# Reading a nanobody interface, mutant by mutant

The target is a lipocalin-like domain-containing protein from Pseudomonadota.

Target sequence: MSAAANCHLIGRWRIVAADLWDRDYLDLVEPATITIGANGHGEIGFGAMQASLDLGYSPSMVFFRWAGCDEMDEVSGDGHAELLDDGVIEITFAYDSGDEAILKAKPETSSTAC

Starting nanobody sequence: QVQLVESGGGVVQPGRSLRLSCAASGFTFPIIYSGWYRQAPGKQRELVASIFIGSGRINYADSVKGRFTISRDNSKNTMYLQMNSLKPEDTAVYYCAKYVRLSPPGVERYWGQGTQVTVSS

The predicted pose of the binder on its target:
């Protein structure tokens, strides 16, 4: 049985805030997002960062290793995301270098409305 | 000291062209991103065009695609904005902005003083 089947974080999320970067930097290239797939794979993009996620699941959290590029620098780390009571996810994004960022994301609003 | 100096602004008729320049000096940290922003009276500042220095990745606002071209000359530490087919709605103060890489993941943003572009008949 795949733990992904019960995970409430699966989907695409719009990153709207972070403790290390302002909104202008998060959306420097395109709207900042984190995508949590059902296949153990995800991705995150903000500012100059583009990274892949290797995911582990629980119903209200995901845990991950991430690896990618921050502009031209290869970077990697780990983290987790937690679904909060208000439907926002809080993302802890930790660098192997020792720095840590906290981000907030909301469900992406570009869904088909009924 | 870090300085960003814009030049090339002015008053032109619709349909004409201008080229803006942004000369950078005094930077001790690597520049990773350069962008042109504009702000018209009573409006929020908006991105016009940007370029990542390492990768060369370029973005344009939809309102300027096909008319504006961003470029740079690394040997002169200068960024340009070629603005063709100018319209009255392009009237704004144009600002150069740059991000530098501090200690990763840190960044710092710098602004120029701005240059006025006015498109009127």
């Amino acid at each position: 049985m795949s733990a992904a089947a019960n995970c409430h974080l699966i989907g695409r999320w719009r990153i709207v805030a972070a403790d290390l970067w302002d909104r202008d930097y998060l959306d420097l290239v395109e709207p900042a997002t984190i995508t949590i797939g059902a296949n153990g794979h995800g991705e995150i993009g903000f500012g100059a960062m583009q990274a892949s996620l290797d995911l582990g699941y629980s119903p209200s959290m995901v845990f991950f290793r991430w690896a990618g590029c921050d502009e031209m620098d290869e970077v990697s780390g780990d983290g987790h995301a937690e679904l909060l009571d208000d439907g926002v996810i809080e993302i802890t994004f930790a660098y192997d270098s020792g720095d840590e960022a906290i981000l907030k994301a909301k469900p992406e609003t570009s869904s088909t409305a009924c | 000291q870090v300085q960003l100096v814009e030049s090339g602004g002015g008053v032109v008729q619709p349909g004409r062209s201008l080229r803006l320049s942004c000369a950078a000096s005094g930077f001790t940290f690597p520049i990773i991103y350069s962008g042109w922003y504009r702000q018209a009276p009573g409006k929020q500042r908006e991105l016009v065009a940007s370029i990542f220095i390492g990768s060369g990745r370029i973005n344009y606002a939809d309102s300027v695609k096909g008319r504006f071209t961003i470029s740079r000359d690394n040997s002169k530490n200068t960024m340009y904005l070629q603005m063709n087919s100018l319209k009255p709605e392009d009237t704004a103060v144009y600002y150069c902005a740059k991000y530098v890489r501090l200690s990763p993941p840190g960044v710092e943003r710098y602004w120029g003083q701005g240059t006025q572009v006015t498109v009127s008949s």

Nothing here is measured: every structure and outcome is a computed prediction.

## The CDR3 and CDR2 loops

The first mutant, Y99P, replaces the binder's Tyr99 (numbered sequentially along the chain), a CDR3 residue resting against target Tyr25. Our model suggests that Y99P severely hinders recognition of the target, and no reliable bound arrangement emerges. Proline removes the aromatic ring and constrains the backbone, either of which could unsettle the loop.

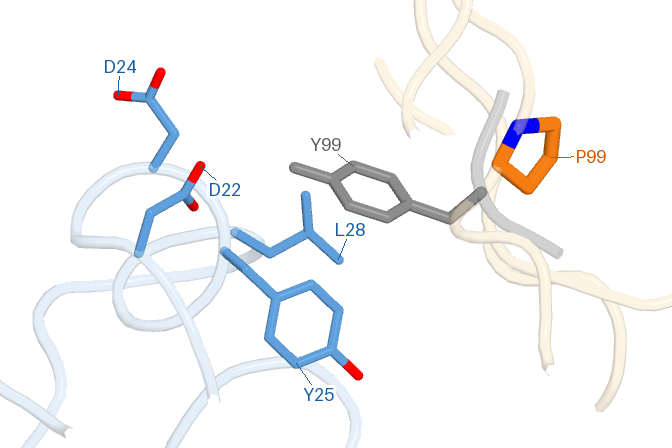
Y99P laid onto the earlier pose, with the old side chain gray, the new one orange, and target Asp22, Asp24, Tyr25 and Leu28 blue. The close-ups each come from a single predicted structure, whose polar contacts are dashed; some don't hold up in repeat predictions, and the text doesn't count them.

Next, R57A removes a CDR2 arginine lying against target Val29, while G106R replaces a CDR3 glycine with no stable contact. Predicted binding with the pair improves, making this the running best. Ala57 has no steady partner, Arg106 grazes target Leu20, and the binder's Ser55 gains a hydrogen bond to target Glu71. Neither replacement can be credited alone.

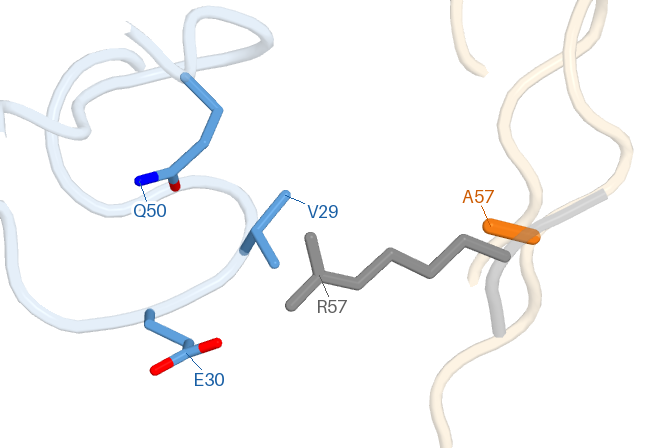
R57A near target Val29, Glu30 and Gln50.

F52I replaces a CDR2 ring that touches target Leu28, Val29, Ala48 and Glu71. The computed outcome is a loss of binding. Ile52 reaches only the leucine and valine, and binder Ser55 loses its added hydrogen bond, suggesting that this patch needs the broader ring.

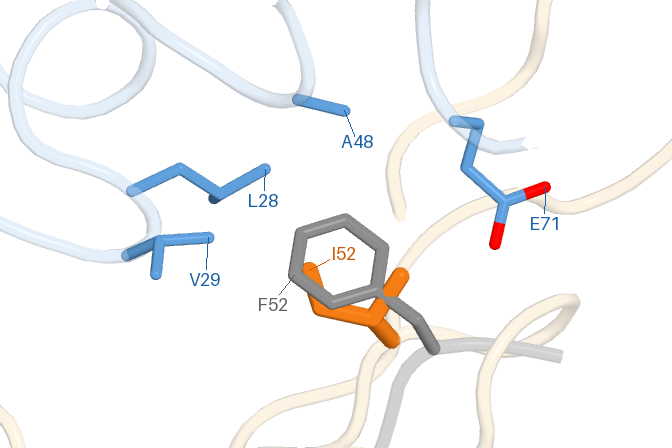
F52I among target Leu28, Val29, Ala48 and Glu71.

## Along CDR3

V107M lengthens a binder side chain that sits against target Tyr25. The mutation is predicted to compromise affinity badly, and the binder cannot be placed with confidence. A compact, branched valine may fit where a long methionine cannot.

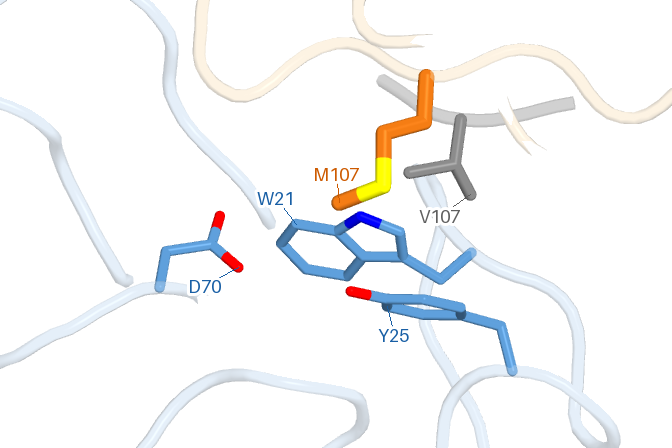
V107M near target Trp21, Tyr25 and Asp70.

P104I replaces a binder proline that only brushes target Asp99. The variant is expected to leave the binder far better able to bind, and it becomes the running best. Ile104 settles against target Asp73, Val75 and Tyr95, probably burying nonpolar surface that proline leaves uncovered.

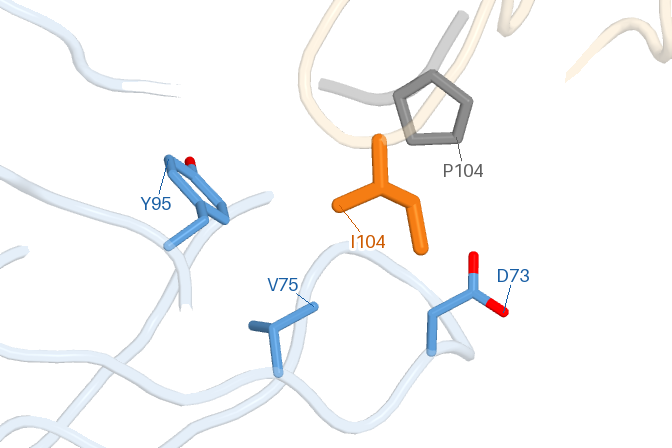
P104I beside target Asp73, Val75 and Tyr95.

I104Y puts an aromatic ring in place of that isoleucine, facing the same patch. Our model suggests that it greatly hinders recognition. Tyr104 keeps those partners and adds target Asp70, so lost contacts do not explain the result. The ring may simply be too bulky to sit comfortably.

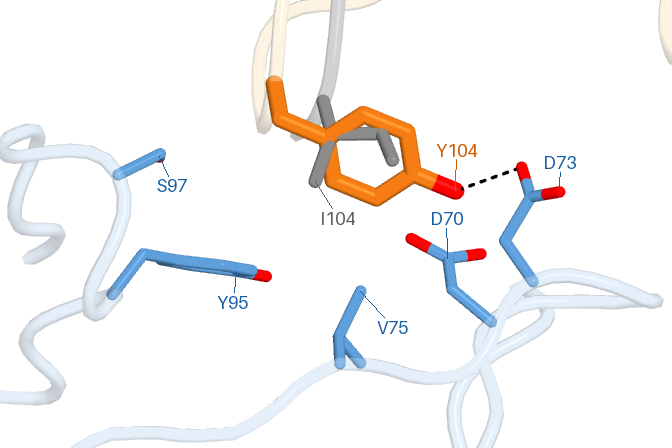
I104Y among target Asp70, Asp73, Val75, Tyr95 and Ser97.

R109Y replaces the binder arginine that forms salt bridges with target Asp22 and Asp24. Modelled binding worsens sharply. Tyr109 just skims Asp22, and a neutral ring presumably cannot stand in for a positive charge beside two carboxylates.

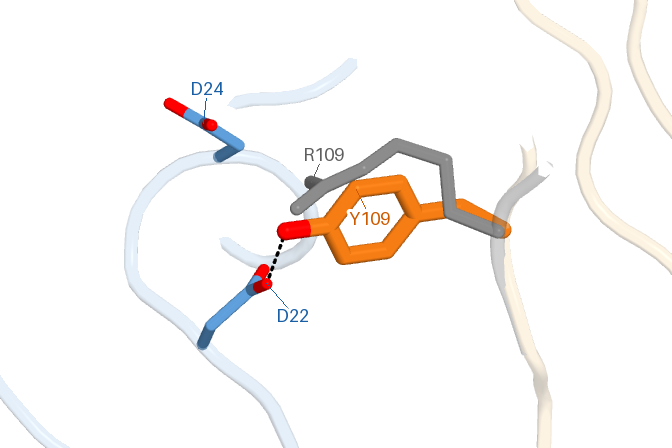
R109Y beside target Asp22 and Asp24.

R106P changes the binder's Arg106, which in the running best now forms a salt bridge with target Asp99. The predicted outcome is a large loss of binding, with no dependable pose. Glycine allows a pose here without any charge, so proline's backbone restriction probably adds to the cost of losing the bridge.

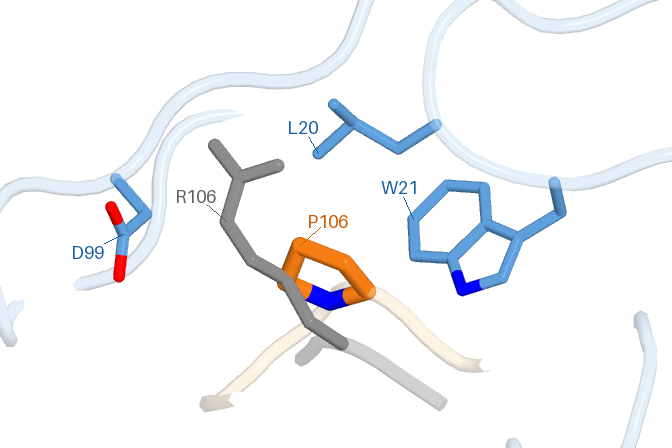
R106P near target Leu20, Trp21 and Asp99.

Y99M and R101H come together, replacing a binder ring that now touches target Tyr25 and Leu28 and an arginine paired with target Asp70. The double mutation heavily compromises predicted affinity. Met99 keeps only Tyr25, and His101 makes faint contact with target Asp70 and Asp73. The binder also shifts, and its Ile104 leaves target Val75. Reduced packing and the missing salt bridge may both contribute.

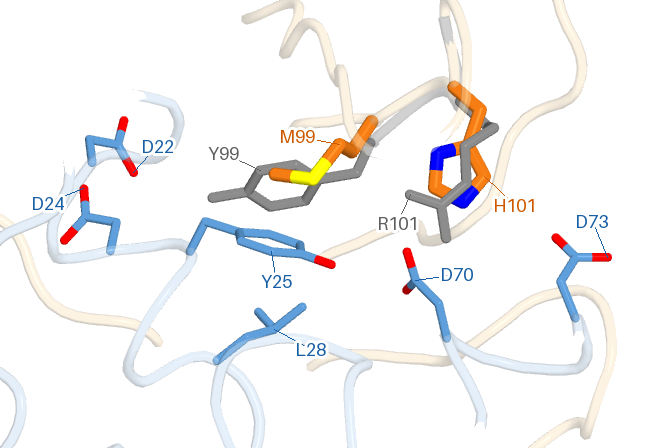
Y99M and R101H with target Asp22, Asp24, Tyr25, Leu28, Asp70 and Asp73.

V107E and R109T alter the binder's contacts with target Tyr25 and with target Asp22 and Asp24, respectively. This variant is expected to be far less able to bind, and no convincing complex forms in the model. Adding a negative charge while removing a positive one likely suits this acidic surface poorly, though the two effects cannot be separated.

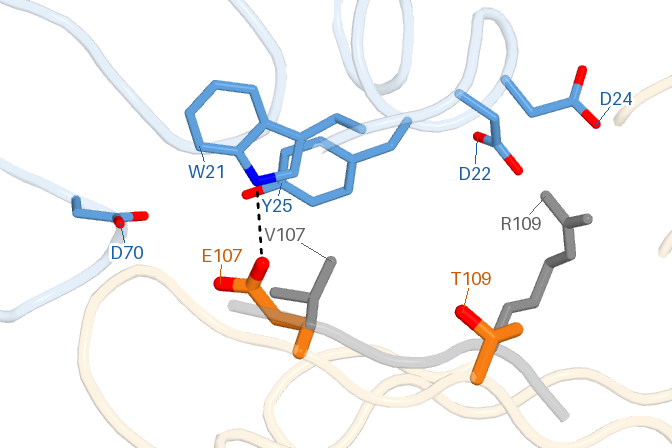
V107E and R109T with target Trp21, Asp22, Asp24, Tyr25 and Asp70.

## Around target Glu71 and Val75

G54I replaces a CDR2 glycine whose backbone hydrogen-bonds to target Glu71, and I104F accompanies it at the CDR3 position touching target Asp73, Val75 and Tyr95. Our model suggests that the pair strongly hinders recognition. Ile54 leans on target Glu71 and Met72 without the hydrogen bond, while Phe104 trades target Asp73 for Asp70. A poorly fitting ring would echo I104Y, but either replacement could be responsible.

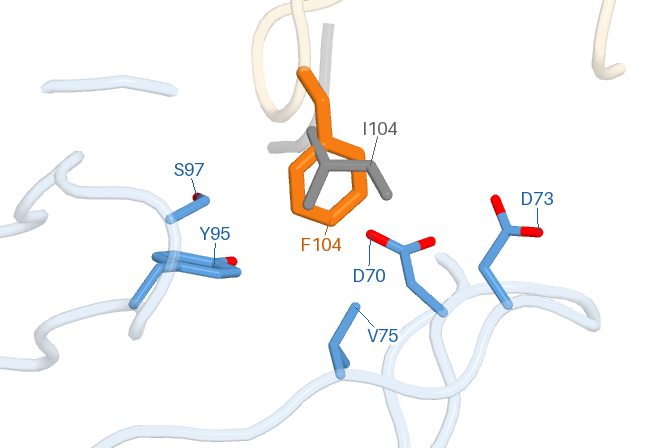
I104F among target Asp70, Asp73, Val75, Tyr95 and Ser97.

I104T puts a smaller, polar side chain where the binder meets target Asp73, Val75 and Tyr95. Computed binding worsens, though less than with tyrosine. Thr104 retains only Tyr95. Threonine branches as isoleucine does, so branching alone seems insufficient without the nonpolar reach.

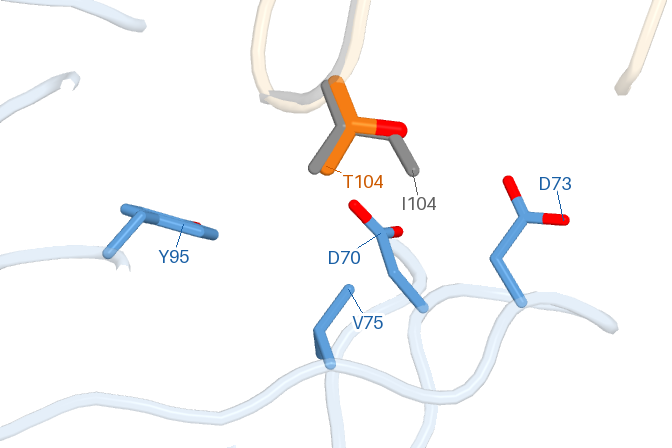
I104T near target Asp70, Asp73, Val75 and Tyr95.

S55Q lengthens a CDR2 serine that hydrogen-bonds to target Glu71 through both backbone and side chain. The predicted outcome is no real change in binding, so the running best keeps serine. Gln55 preserves the backbone bond, bonds to Glu71's own backbone, and lies against target Glu71 and Met72. One polar arrangement apparently substitutes for another.

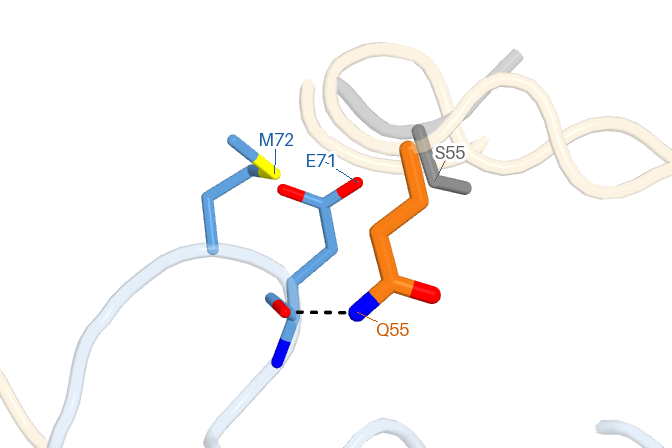
S55Q beside target Glu71 and Met72.

S55I swaps the same serine, with its bonds to target Glu71, for a nonpolar residue. The mutation compromises modelled affinity. Ile55 touches Glu71 and keeps the backbone bond, but its side chain cannot hydrogen-bond. Alongside the glutamine result, this suggests that polarity matters more than size here.

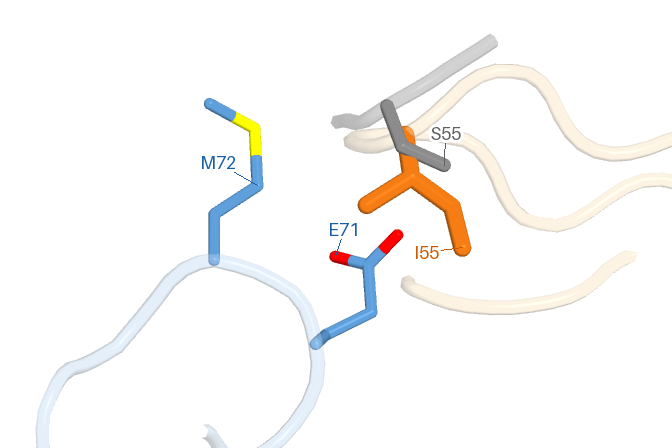
S55I beside target Glu71 and Met72.

## The CDR3 tip and target Asp70

I104Y and R106K together change the binder's packing against target Asp73, Val75 and Tyr95 and its salt bridge to target Asp99. The variant is predicted to be much less able to bind. Tyr104 hydrogen-bonds to target Asp70 and still meets Val75 and Tyr95, while Lys106 finds no lasting partner. I104Y alone already carries a large predicted cost, so lysine's share is unclear.

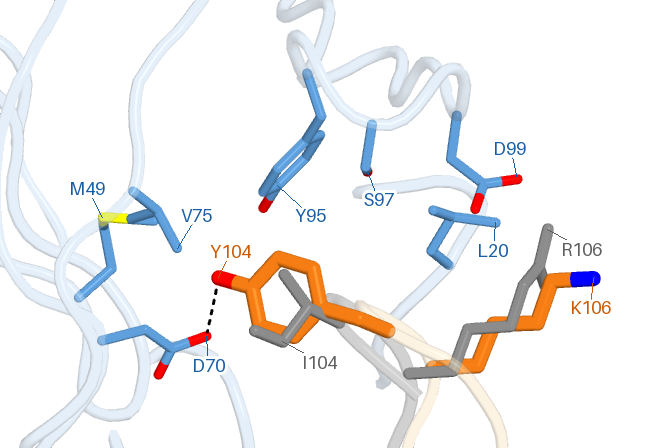
I104Y and R106K with target Leu20, Met49, Asp70, Val75, Tyr95, Ser97 and Asp99.

P105L replaces a binder proline nestled against target Trp21, Tyr95 and Asp99, with a backbone hydrogen bond to Trp21. Our model suggests that P105L severely hinders recognition. Leu105 keeps these contacts and adds target Leu20, but binder Ile104 loses target Asp73 and Val75, and binder Arg106 loses its salt bridge. Proline probably holds the loop in a shape that positions both neighbors.

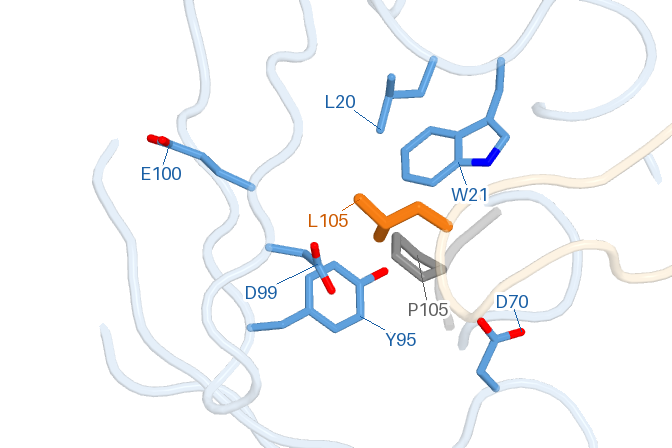
P105L among target Leu20, Trp21, Asp70, Tyr95, Asp99 and Glu100.

G54A and P105E change the binder glycine bonded to target Glu71 and that same proline beside target Trp21. Predicted binding with the pair worsens greatly, leaving no trustworthy pose to inspect. Glutamate might loosen the loop and repel target Asp99, but alanine could also disturb CDR2.

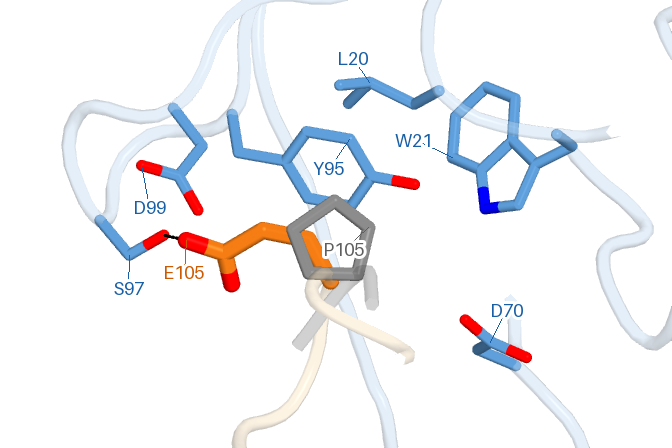
P105E near target Leu20, Trp21, Asp70, Tyr95, Ser97 and Asp99.

R101N replaces the CDR3 arginine that forms a salt bridge with target Asp70. The computed outcome is a loss of binding. Asn101 makes no stable contact, and binder Ile104 picks up Asp70 while leaving target Val75 and Tyr95. The long, charged arginine seems to help align the loop as well as attract the target.

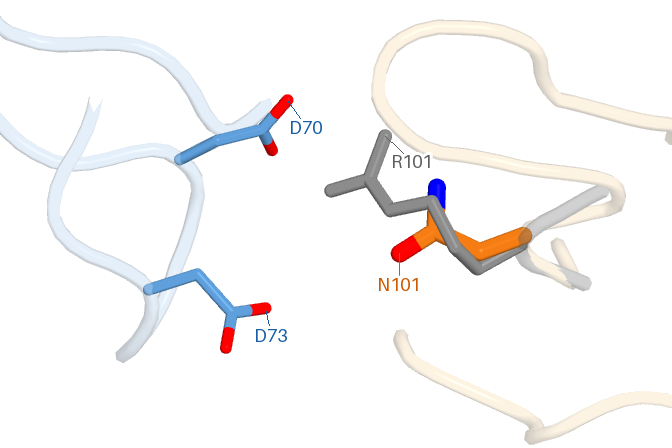
R101N beside target Asp70 and Asp73.

## The whole interface

The best design in the series carries R57A, G106R and P104I. It ranks far above the start, and its interface is predicted with moderate confidence.

Final nanobody sequence: QVQLVESGGGVVQPGRSLRLSCAASGFTFPIIYSGWYRQAPGKQRELVASIFIGSGAINYADSVKGRFTISRDNSKNTMYLQMNSLKPEDTAVYYCAKYVRLSIPRVERYWGQGTQVTVSS

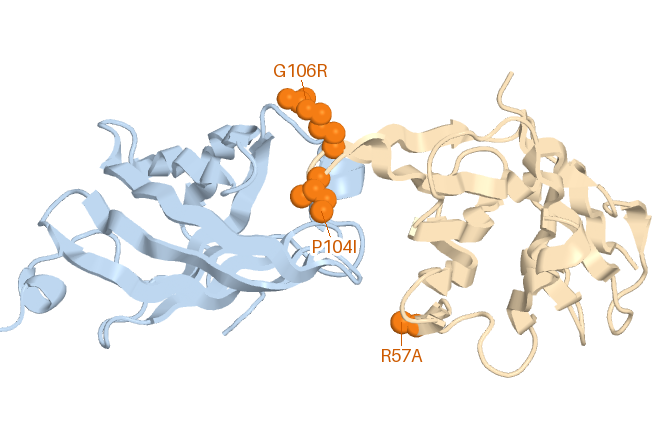
The final complex, with the target pale blue, the binder pale orange, and side chains that differ from the start as orange spheres.

The predictions favor a CDR3 that meets this acidic target with positive charge: binder Arg101 at target Asp70, Arg106 at target Asp99, and Arg109 at target Asp22 and Asp24. Between those charges they favor closely fitted packing, with an aromatic Tyr99 and a compact Val107 against target Tyr25, a medium-sized nonpolar Ile104 against target Val75 and Tyr95, and a rigid Pro105 beside target Trp21.

In CDR2, they favor the broad ring of Phe52 over target Leu28 and Val29, and a hydrogen-bonding serine or glutamine at position 55 facing target Glu71. The binder's small Gly54 and Ala57 belong to the favored design, though neither position is tested alone.

The changes to avoid in the binder, by these predictions, are removing the salt-bridging arginines, placing proline at 99 or 106, replacing the proline at 105, lengthening the side chain at 107, and putting an aromatic or small polar residue at 104.